# Notes on a Minibinder Against a DUF4145 Domain Protein

The target is a DUF4145 domain-containing protein from *Aquamicrobium aerolatum*; the sequence shown may be one domain of it.

Target sequence: MPVGRTPGSPSRASAEPEVDAAAISQCIRCYKPSMIVFSTRPDHLDSIIECLDQTTPLKGGASLVTVLGMYPPQPEADDDPHWPAEIRRQFRDAQTMLMSNMSPSIIIGVCRTVLDVVMRKLGASEGTLHQRINLLQARAVITTPIADWAHKLRLDGNEAVHEGTGERDNAAEFVEFLRTLMDVTFSLPAKIAKQQGRST

Starting binder, 82 residues: MIILLPGNPNESKEFLEFLKEMLKYLGITEVEYEVIDEDEEFDEDEDYIYYVYDDGESDYVYTIYQKLEGNRLEIVVVRRKR

Computed backbone of the complex, before any changes:
Amino acid sequence: MPVGRTPGSPSRASAEPEVDAAAISQCIRCYKPSMIVFSTRPDHLDSIIECLDQTTPLKGGASLVTVLGMYPPQPEADDDPHWPAEIRRQFRDAQTMLMSNMSPSIIIGVCRTVLDVVMRKLGASEGTLHQRINLLQARAVITTPIADWAHKLRLDGNEAVHEGTGERDNAAEFVEFLRTLMDVTFSLPAKIAKQQGRST
Amino acid sequence: MIILLPGNPNESKEFLEFLKEMLKYLGITEVEYEVIDEDEEFDEDEDYIYYVYDDGESDYVYTIYQKLEGNRLEIVVVRRKR
């Protein structure tokens, strides 16, 4: 069923502006309300609407939305100014969604986006994510256990994006993995450089 | 902006308070919410937007009309028996 001001498709153009939306939900276990504010293309909105009961997986996952905010805000999410600026808000939002028991597939999709940026910032910006993780491992920028987890997230994140699948335990593990990865690759080196008087 | 309700719309007082609480984060301080059957009068104009919600299993298909003007949101849920 289309969304719009008139019957049928409100827009046919692929260059049409994104629409802002707010999806309101309630945890079935604790009854706490939550709200995700996001932008999306108008032609993706029907797929999102089909998932409002939280039992139907969102086909396409987090690639369908750009999260603009989460409510109520969760001030206890981890954040660090040394982490890449492009993903700090997104990672804080992923943590908030996890604490609010929101869809695991969306969380995993956001985690894949964070991983992609991290790999690029570590020097691997060309090729598929698969190839880029392998390159960083071969260069010893990341360890074999980190590369194994990154590949697991790559595969599970791709499935979440296309199939709307994912489980809460996996979402929690990926959030913890990314926090650790960013601490080791961005936060710790910055602290060491500061102690040695280096600046860049 | 379009407001998406959690699953099948309902009429409970708890739901309305929950909805109003969340909408305050968006600067919406006046909320009108009404559920009507498809054969009841609804004075739709050009300023309403809507979405259709159908879970494929329940007794009803819903069209959720909404109009946001400043801090005021009108929601009219039109339900149609499957």

Every structure described here, and every gain, loss or neutral result, is a computational estimate and not a laboratory measurement.

## The first strand and the helix beside it

The first step made two changes to the starting design, M1D and Y25F. The predicted consequence for complex formation was a large loss, and the starting design remained the best design so far. M1 sits in the loop at the binder's start, where it lay against the target's D20 and A21. Y25, on the first helix, rested on the target's Y71, P72 and P73. With both changes in place, the model no longer placed the binder reliably, so no new contacts can be read. One likely contributor is that D1 brought a negative charge towards the target's own acidic D20.

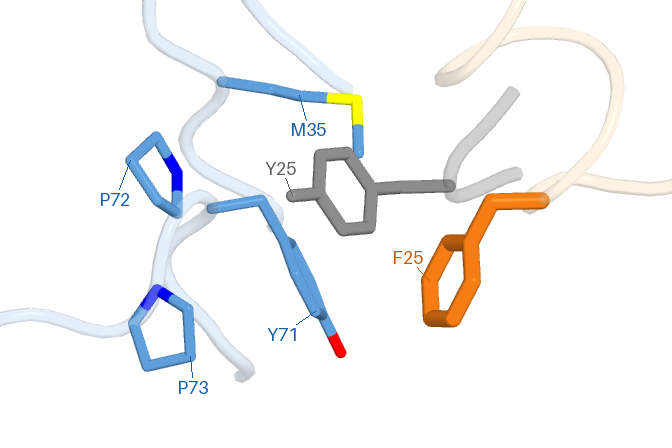
Close-up of Y25F, with the old side chain in gray, the new one in orange and the target's M35, Y71, P72 and P73 in blue. In every panel, a dashed line is a polar contact in that particular model; the text counts only contacts that most of the models share.

The second step tried M1K, E21T and Y51D together. The flag here was a probable, and large, loss of predicted affinity, so the changes were dropped. K1 kept the contacts with the target's D20 and A21. E21, on the helix, had only grazed the target's P33, and T21 lost even that. Y51, on the binder's third strand, had covered the target's I49; D51 turned up beside the target's R5 instead. Aspartate is small and charged, which probably makes it a poor cover for a greasy isoleucine, though the three changes cannot be separated.

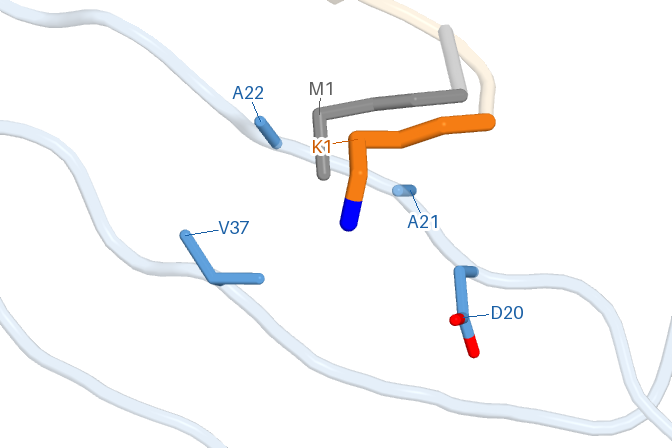
Close-up of M1K, with the target's D20, A21, A22 and V37 drawn.

The third step combined L4F, on the first strand, with F18I, on the helix. Upon these changes the complex was predicted to form more readily, a plain improvement, and the pair was carried forward. L4 had touched the target's A23 and L52 while its backbone hydrogen-bonded with A22 and I24. F4 kept those backbone bonds and reached A21, A23, F38, I48, I49 and L52. I18 was the smaller partner, keeping Q26 and P33 but giving up I24 and S25. The gain plausibly came from the larger aromatic ring filling a greasy pocket, but F18I was never tested apart from it.

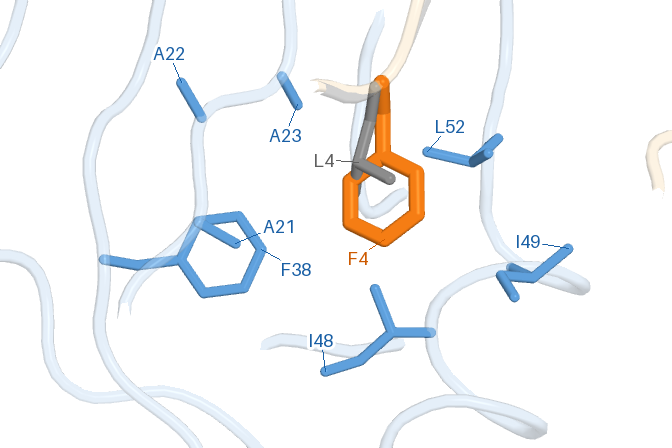
Close-up of L4F, with the target's A21, A22, A23, F38, I48, I49 and L52 drawn.

The fourth step changed two neighbors on that strand, I2T and I3S. Together these substitutions were predicted to reduce affinity for the target severely, and they were not kept. I2 had paired its backbone with the target's D20 and A22 and set its side chain against L45. I3 had only brushed A22 and I24. After the changes the model gave no dependable placement. Threonine and serine are smaller and more polar than isoleucine, so a loss of greasy contact is a reasonable inference.

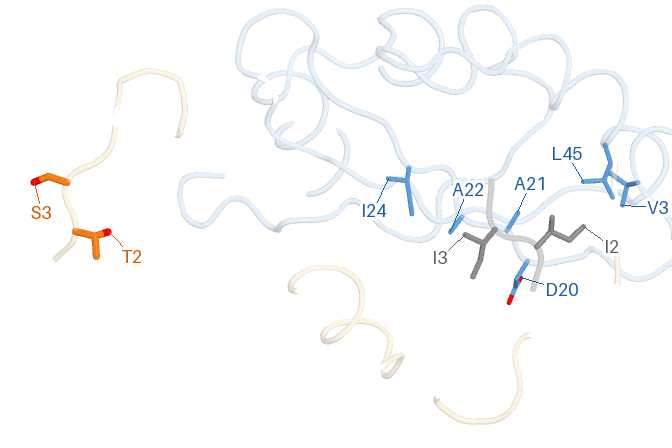
Close-up of I2T and I3S, with the variant laid onto the earlier design's pose and the target's V3, D20, A21, A22, I24 and L45 drawn.

## The acidic loop and the third strand

The fifth step made three changes in one acidic loop of the binder: E44D, D45Q and E46T. As a set they were a predicted loss for binding, plain but not extreme, and the best design so far stood. None of the three positions touched the target before or after, yet the binder settled in a different pose. The contacts do not explain the result.

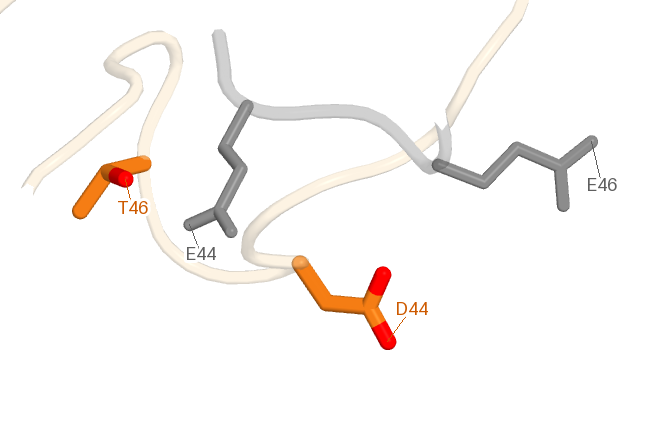
Close-up of E44D and E46T, with the old binder laid onto the new pose and no target residue close enough to be drawn.

The sixth step brought together I3H, F4M and Y51W. On a quick pass, the set seemed to hurt predicted binding badly, and it was set aside. M4 kept only I24 of the target, losing the broad contact that F4 had made from A21 to L52. H3 took up backbone hydrogen bonds with A22 and I24 and leaned on I49, while W51 left the target altogether. The backbone pairing of I2 with D20 and A22 passed to M1, so the strand had slipped out of register. Methionine lacks phenylalanine's flat ring, which may be why it held the pocket less well.

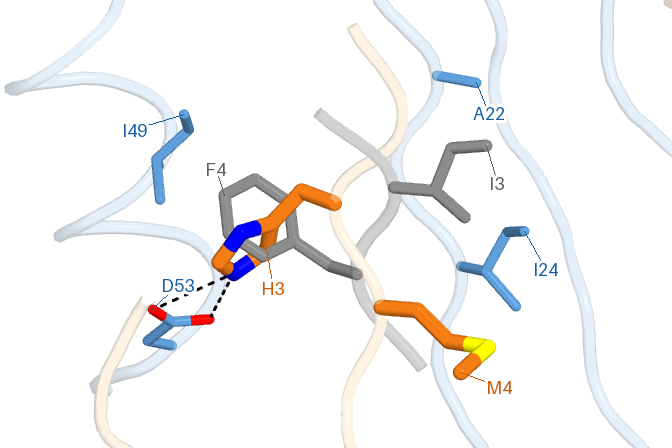
Close-up of F4M and I3H, with the old binder laid onto the new pose and the target's A22, I24, I49 and D53 drawn.

The seventh step introduced L23W on the helix, with Y51E and Y53W on the third strand. The predicted consequence for the complex was a large loss, and nothing was carried forward. W23 still met the target's I24, as L23 had. E51 exchanged V3 and I49 for R5, and W53 exchanged L52 for G4 and R5. The pose shifted, costing I2 its contact with L45 and F4 its contact with I48. Opposite charges probably drew E51 to R5, at the expense of greasy contacts, but the share of each change is unknown.

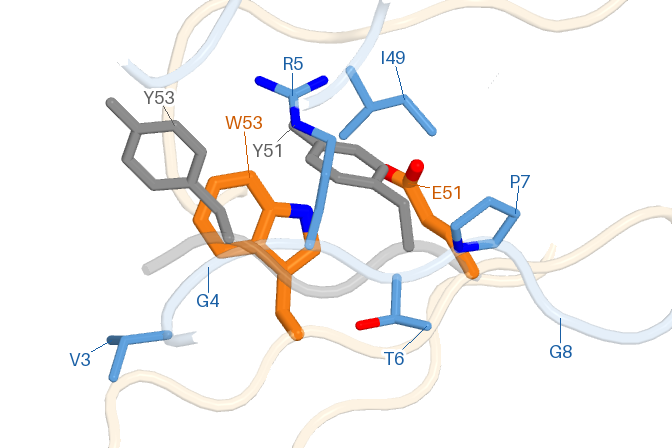
Close-up of Y51E and Y53W, with the target's V3, G4, R5, T6, P7, G8 and I49 drawn.

The eighth step tested I3L, Y25L and E46D. These raised a flag for a considerable drop in predicted affinity, and the best design so far was unchanged. L25 kept the target's Y71 but lost P72 and P73. L3 grazed only A22, and D46 came just within reach of the target's P7. An aromatic ring sits well against prolines, so losing one at position 25 is a plausible part of the cost.

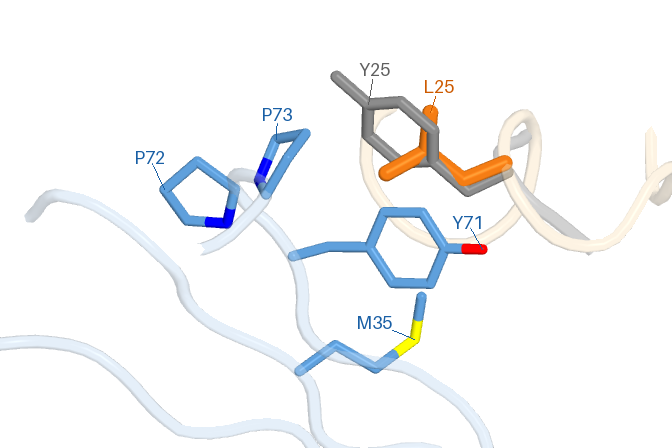
Close-up of Y25L, with the target's M35, Y71, P72 and P73 drawn.

## The loop after the first strand

The ninth step paired F4L, which restored the starting residue, with P6N in the loop that follows the strand. Upon these changes the complex was predicted to form less readily, a plain loss, and both were rejected. L4 retained its backbone bonds and its contacts with A23, I49 and L52, but lost A21, F38 and I48. N6 gained a backbone bond with the target's I24, and its side chain hydrogen-bonded to the backbone of L52 and D53. Those added bonds evidently did not offset the rest in the prediction; the smaller side chain at position 4 is a likely factor.

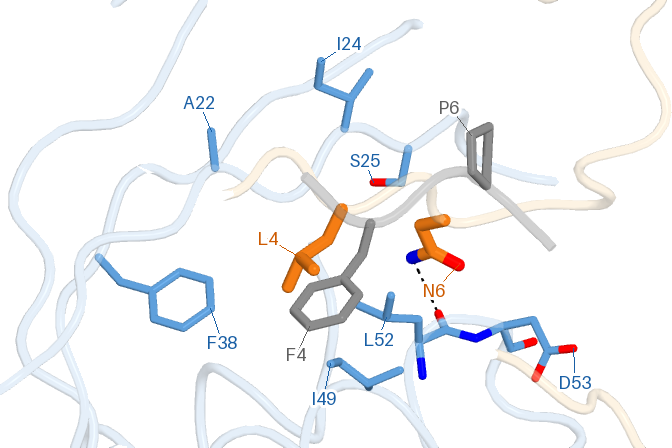
Close-up of F4L and P6N, with the target's A22, I24, S25, F38, I49, L52 and D53 drawn.

The tenth step changed E21D on the helix and E46Y in the acidic loop. The two substitutions were predicted to reduce affinity for the target, by a plain margin, and were dropped. D21 lost the light touch on P33 that E21 had made, and Y46 found no partner on the target. The pose shifted, and F4 lost I48, P6 lost S25 and Y25 lost P73. Aspartate is shorter than glutamate, which fits the lost touch, but the contacts do not show what moved the binder.

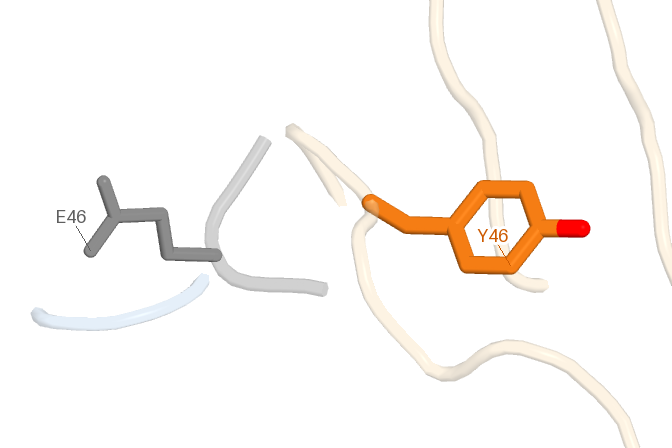
Close-up of E46Y, with the old binder laid onto the new pose and no target residue close enough to be drawn.

The eleventh step joined M1R, D47H and Y50L. The set was a predicted loss for binding, and a large one, so it went no further. R1 formed a salt bridge with the target's D20 but gave up A21. H47, like D47, had no contact. Y50, on the third strand, had rested on the target's P2 and G4; L50 moved to R5, T6 and P7. The new charge pair was not enough to rescue the set, and replacing an aromatic ring beside a proline may have contributed to the loss.

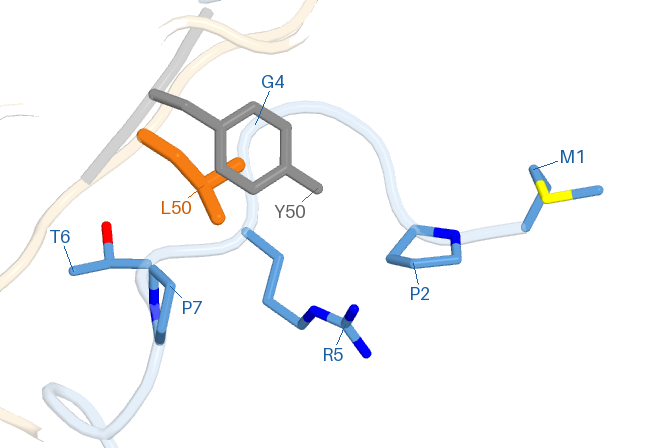
Close-up of Y50L, with the target's M1, P2, G4, R5, T6 and P7 drawn.

The twelfth step combined P6D with Y25F. It seemed, on a quick pass, to hurt predicted binding greatly, and the best design so far was kept. F25 held Y71, P72 and P73 and added M35, so its contacts give no sign of trouble. D6 gained a backbone bond with the target's I24 and a contact with L52, but its side chain no longer covered I24. A charged aspartate is probably less at home than proline beside that isoleucine.

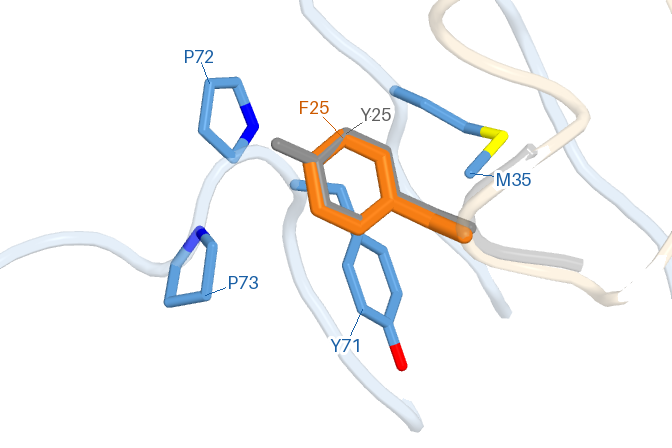
Close-up of Y25F, with the target's M35, Y71, P72 and P73 drawn.

## Strand, helix and turn together

The thirteenth step made I2F, L23F and L26A. The predicted consequence for complex formation was a large loss, and all three were discarded. F2 kept its backbone bonds and L45 and added V3 and A21. F23 stayed on I24, but A26 barely reached M35, which L26 had covered. The pose shifted, and F4 lost F38 and I48. Alanine is probably too small for position 26, while a bulkier residue at position 2 may have disturbed its neighbor.

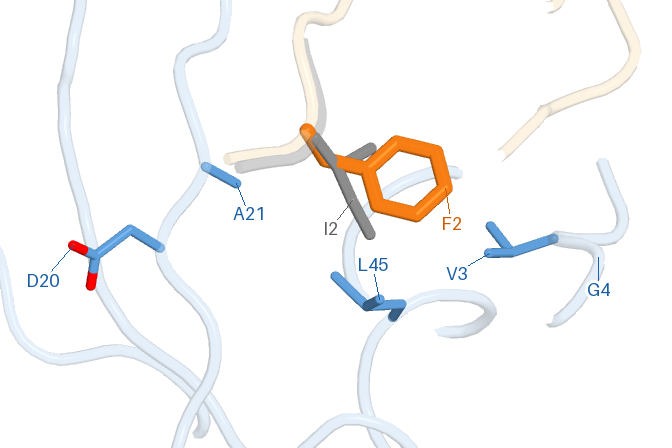
Close-up of I2F, with the target's V3, G4, D20, A21 and L45 drawn.

The fourteenth step put I3E on the strand and L23H on the helix. The flag was a probable loss of predicted affinity, plain in size, and neither change was retained. E3 lost the faint touches on A22 and I24, H23 lost I24, and the binder adopted a different pose. Both new side chains are more polar than those they replaced, a likely handicap near I24.

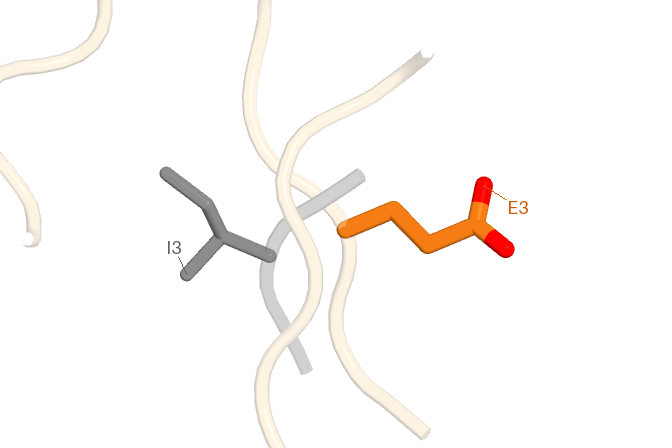
Close-up of I3E, with the old binder laid onto the new pose and no target residue close enough to be drawn.

The fifteenth step changed G7P in the loop after the first strand, E46D in the acidic loop and Y50F on the third strand. Upon these changes the complex was predicted to form more readily, a plain gain, and all three were carried forward. G7 had scarcely met the target's Q54; P7 lay against L52, D53 and Q54. F50 kept P2 but lost G4, and D46 touched nothing. F4 also gained A22, and Y25 gained M35. Proline offers a side chain where glycine has none, which plausibly helped, though the changes were never separated.

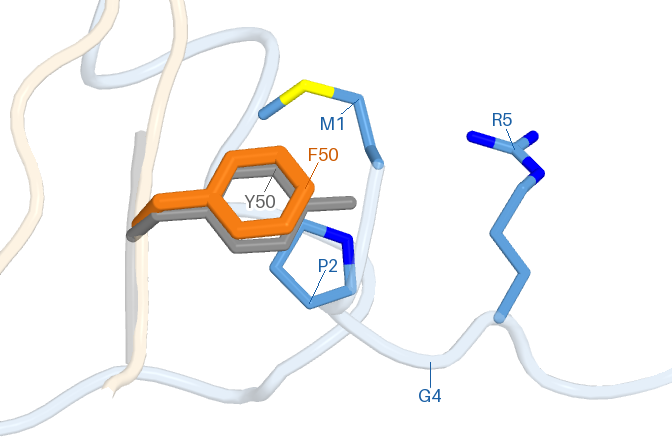
Close-up of Y50F, with the target's M1, P2, G4 and R5 drawn.

The sixteenth step tried I2V, F4L and P7L on that new best design. The substitutions were predicted to reduce affinity for the target sharply, and the best design so far stood. V2 kept every contact of I2. L4 kept its backbone bonds but lost A21, A22, F38, L45 and I48, and L7 lost Q54. The narrower reach of leucine at position 4 is the likeliest contributor visible in the contacts.

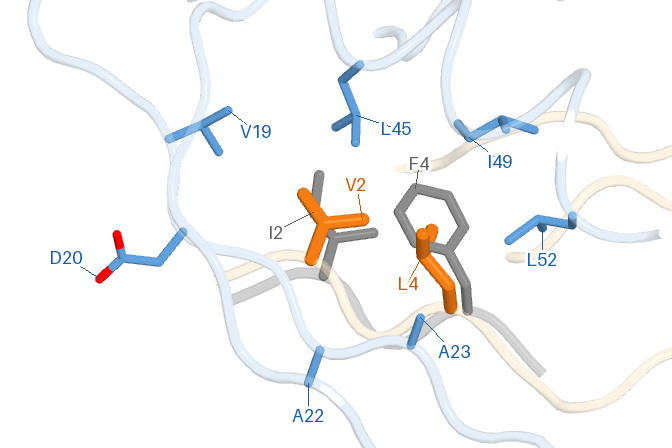
Close-up of F4L and I2V, with the target's V19, D20, A22, A23, L45, I49 and L52 drawn.

The best design overall was therefore the one from the fifteenth step, carrying L4F, F18I, G7P, E46D and Y50F, and it was predicted to bind far better than the start.

Final binder: MIIFLPPNPNESKEFLEILKEMLKYLGITEVEYEVIDEDEEFDEDDDYIFYVYDDGESDYVYTIYQKLEGNRLEIVVVRRKR

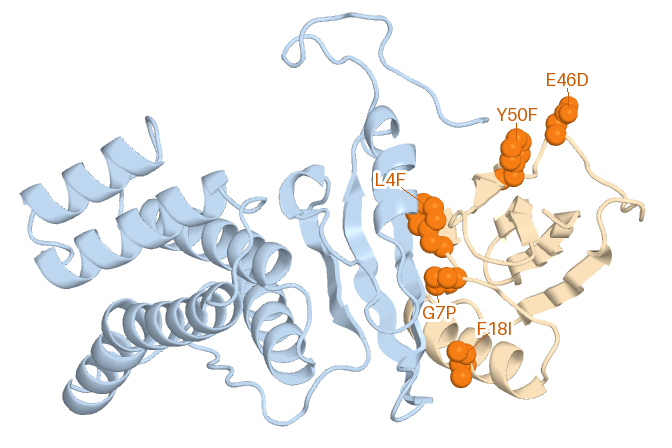
The whole final complex, with the target in pale blue, the binder in pale orange and the side chains that differ from the start as orange spheres.

## What this target wants from a binder

The predictions favor a binder whose first strand pairs, backbone to backbone, with the target's strand from D20 to I24. Position 4 carries the broadest contact and favors phenylalanine: every set with leucine or methionine there fared worse than its parent. Position 2 favors isoleucine, although threonine, phenylalanine and valine were only tried alongside other changes. Position 1 is best left as methionine on present evidence, since the sets with aspartate, lysine or arginine all lost.

In the loop, proline at positions 6 and 7 suits the surface around I24, S25 and L52 to Q54. On the helix, M22, L23 and L26 supply greasy cover for I24 and M35, and Y25 lies against Y71, P72 and P73. Changes at 23, 25 and 26 appeared only in losing sets, so keeping them is the cautious choice. On the third strand, the aromatic residues F50, Y51 and Y53 meet P2, I49 and L52.

What to avoid, as far as these predictions go, is polar or charged side chains facing the greasy patch, and shrinking position 4. Added hydrogen bonds or a salt bridge did not make up for other losses in the sets where they appeared. The acidic loop deserves care too: it makes no steady contact, yet sets that altered it sometimes came with a changed pose. Because every step combined changes, each lesson about a single position remains an inference.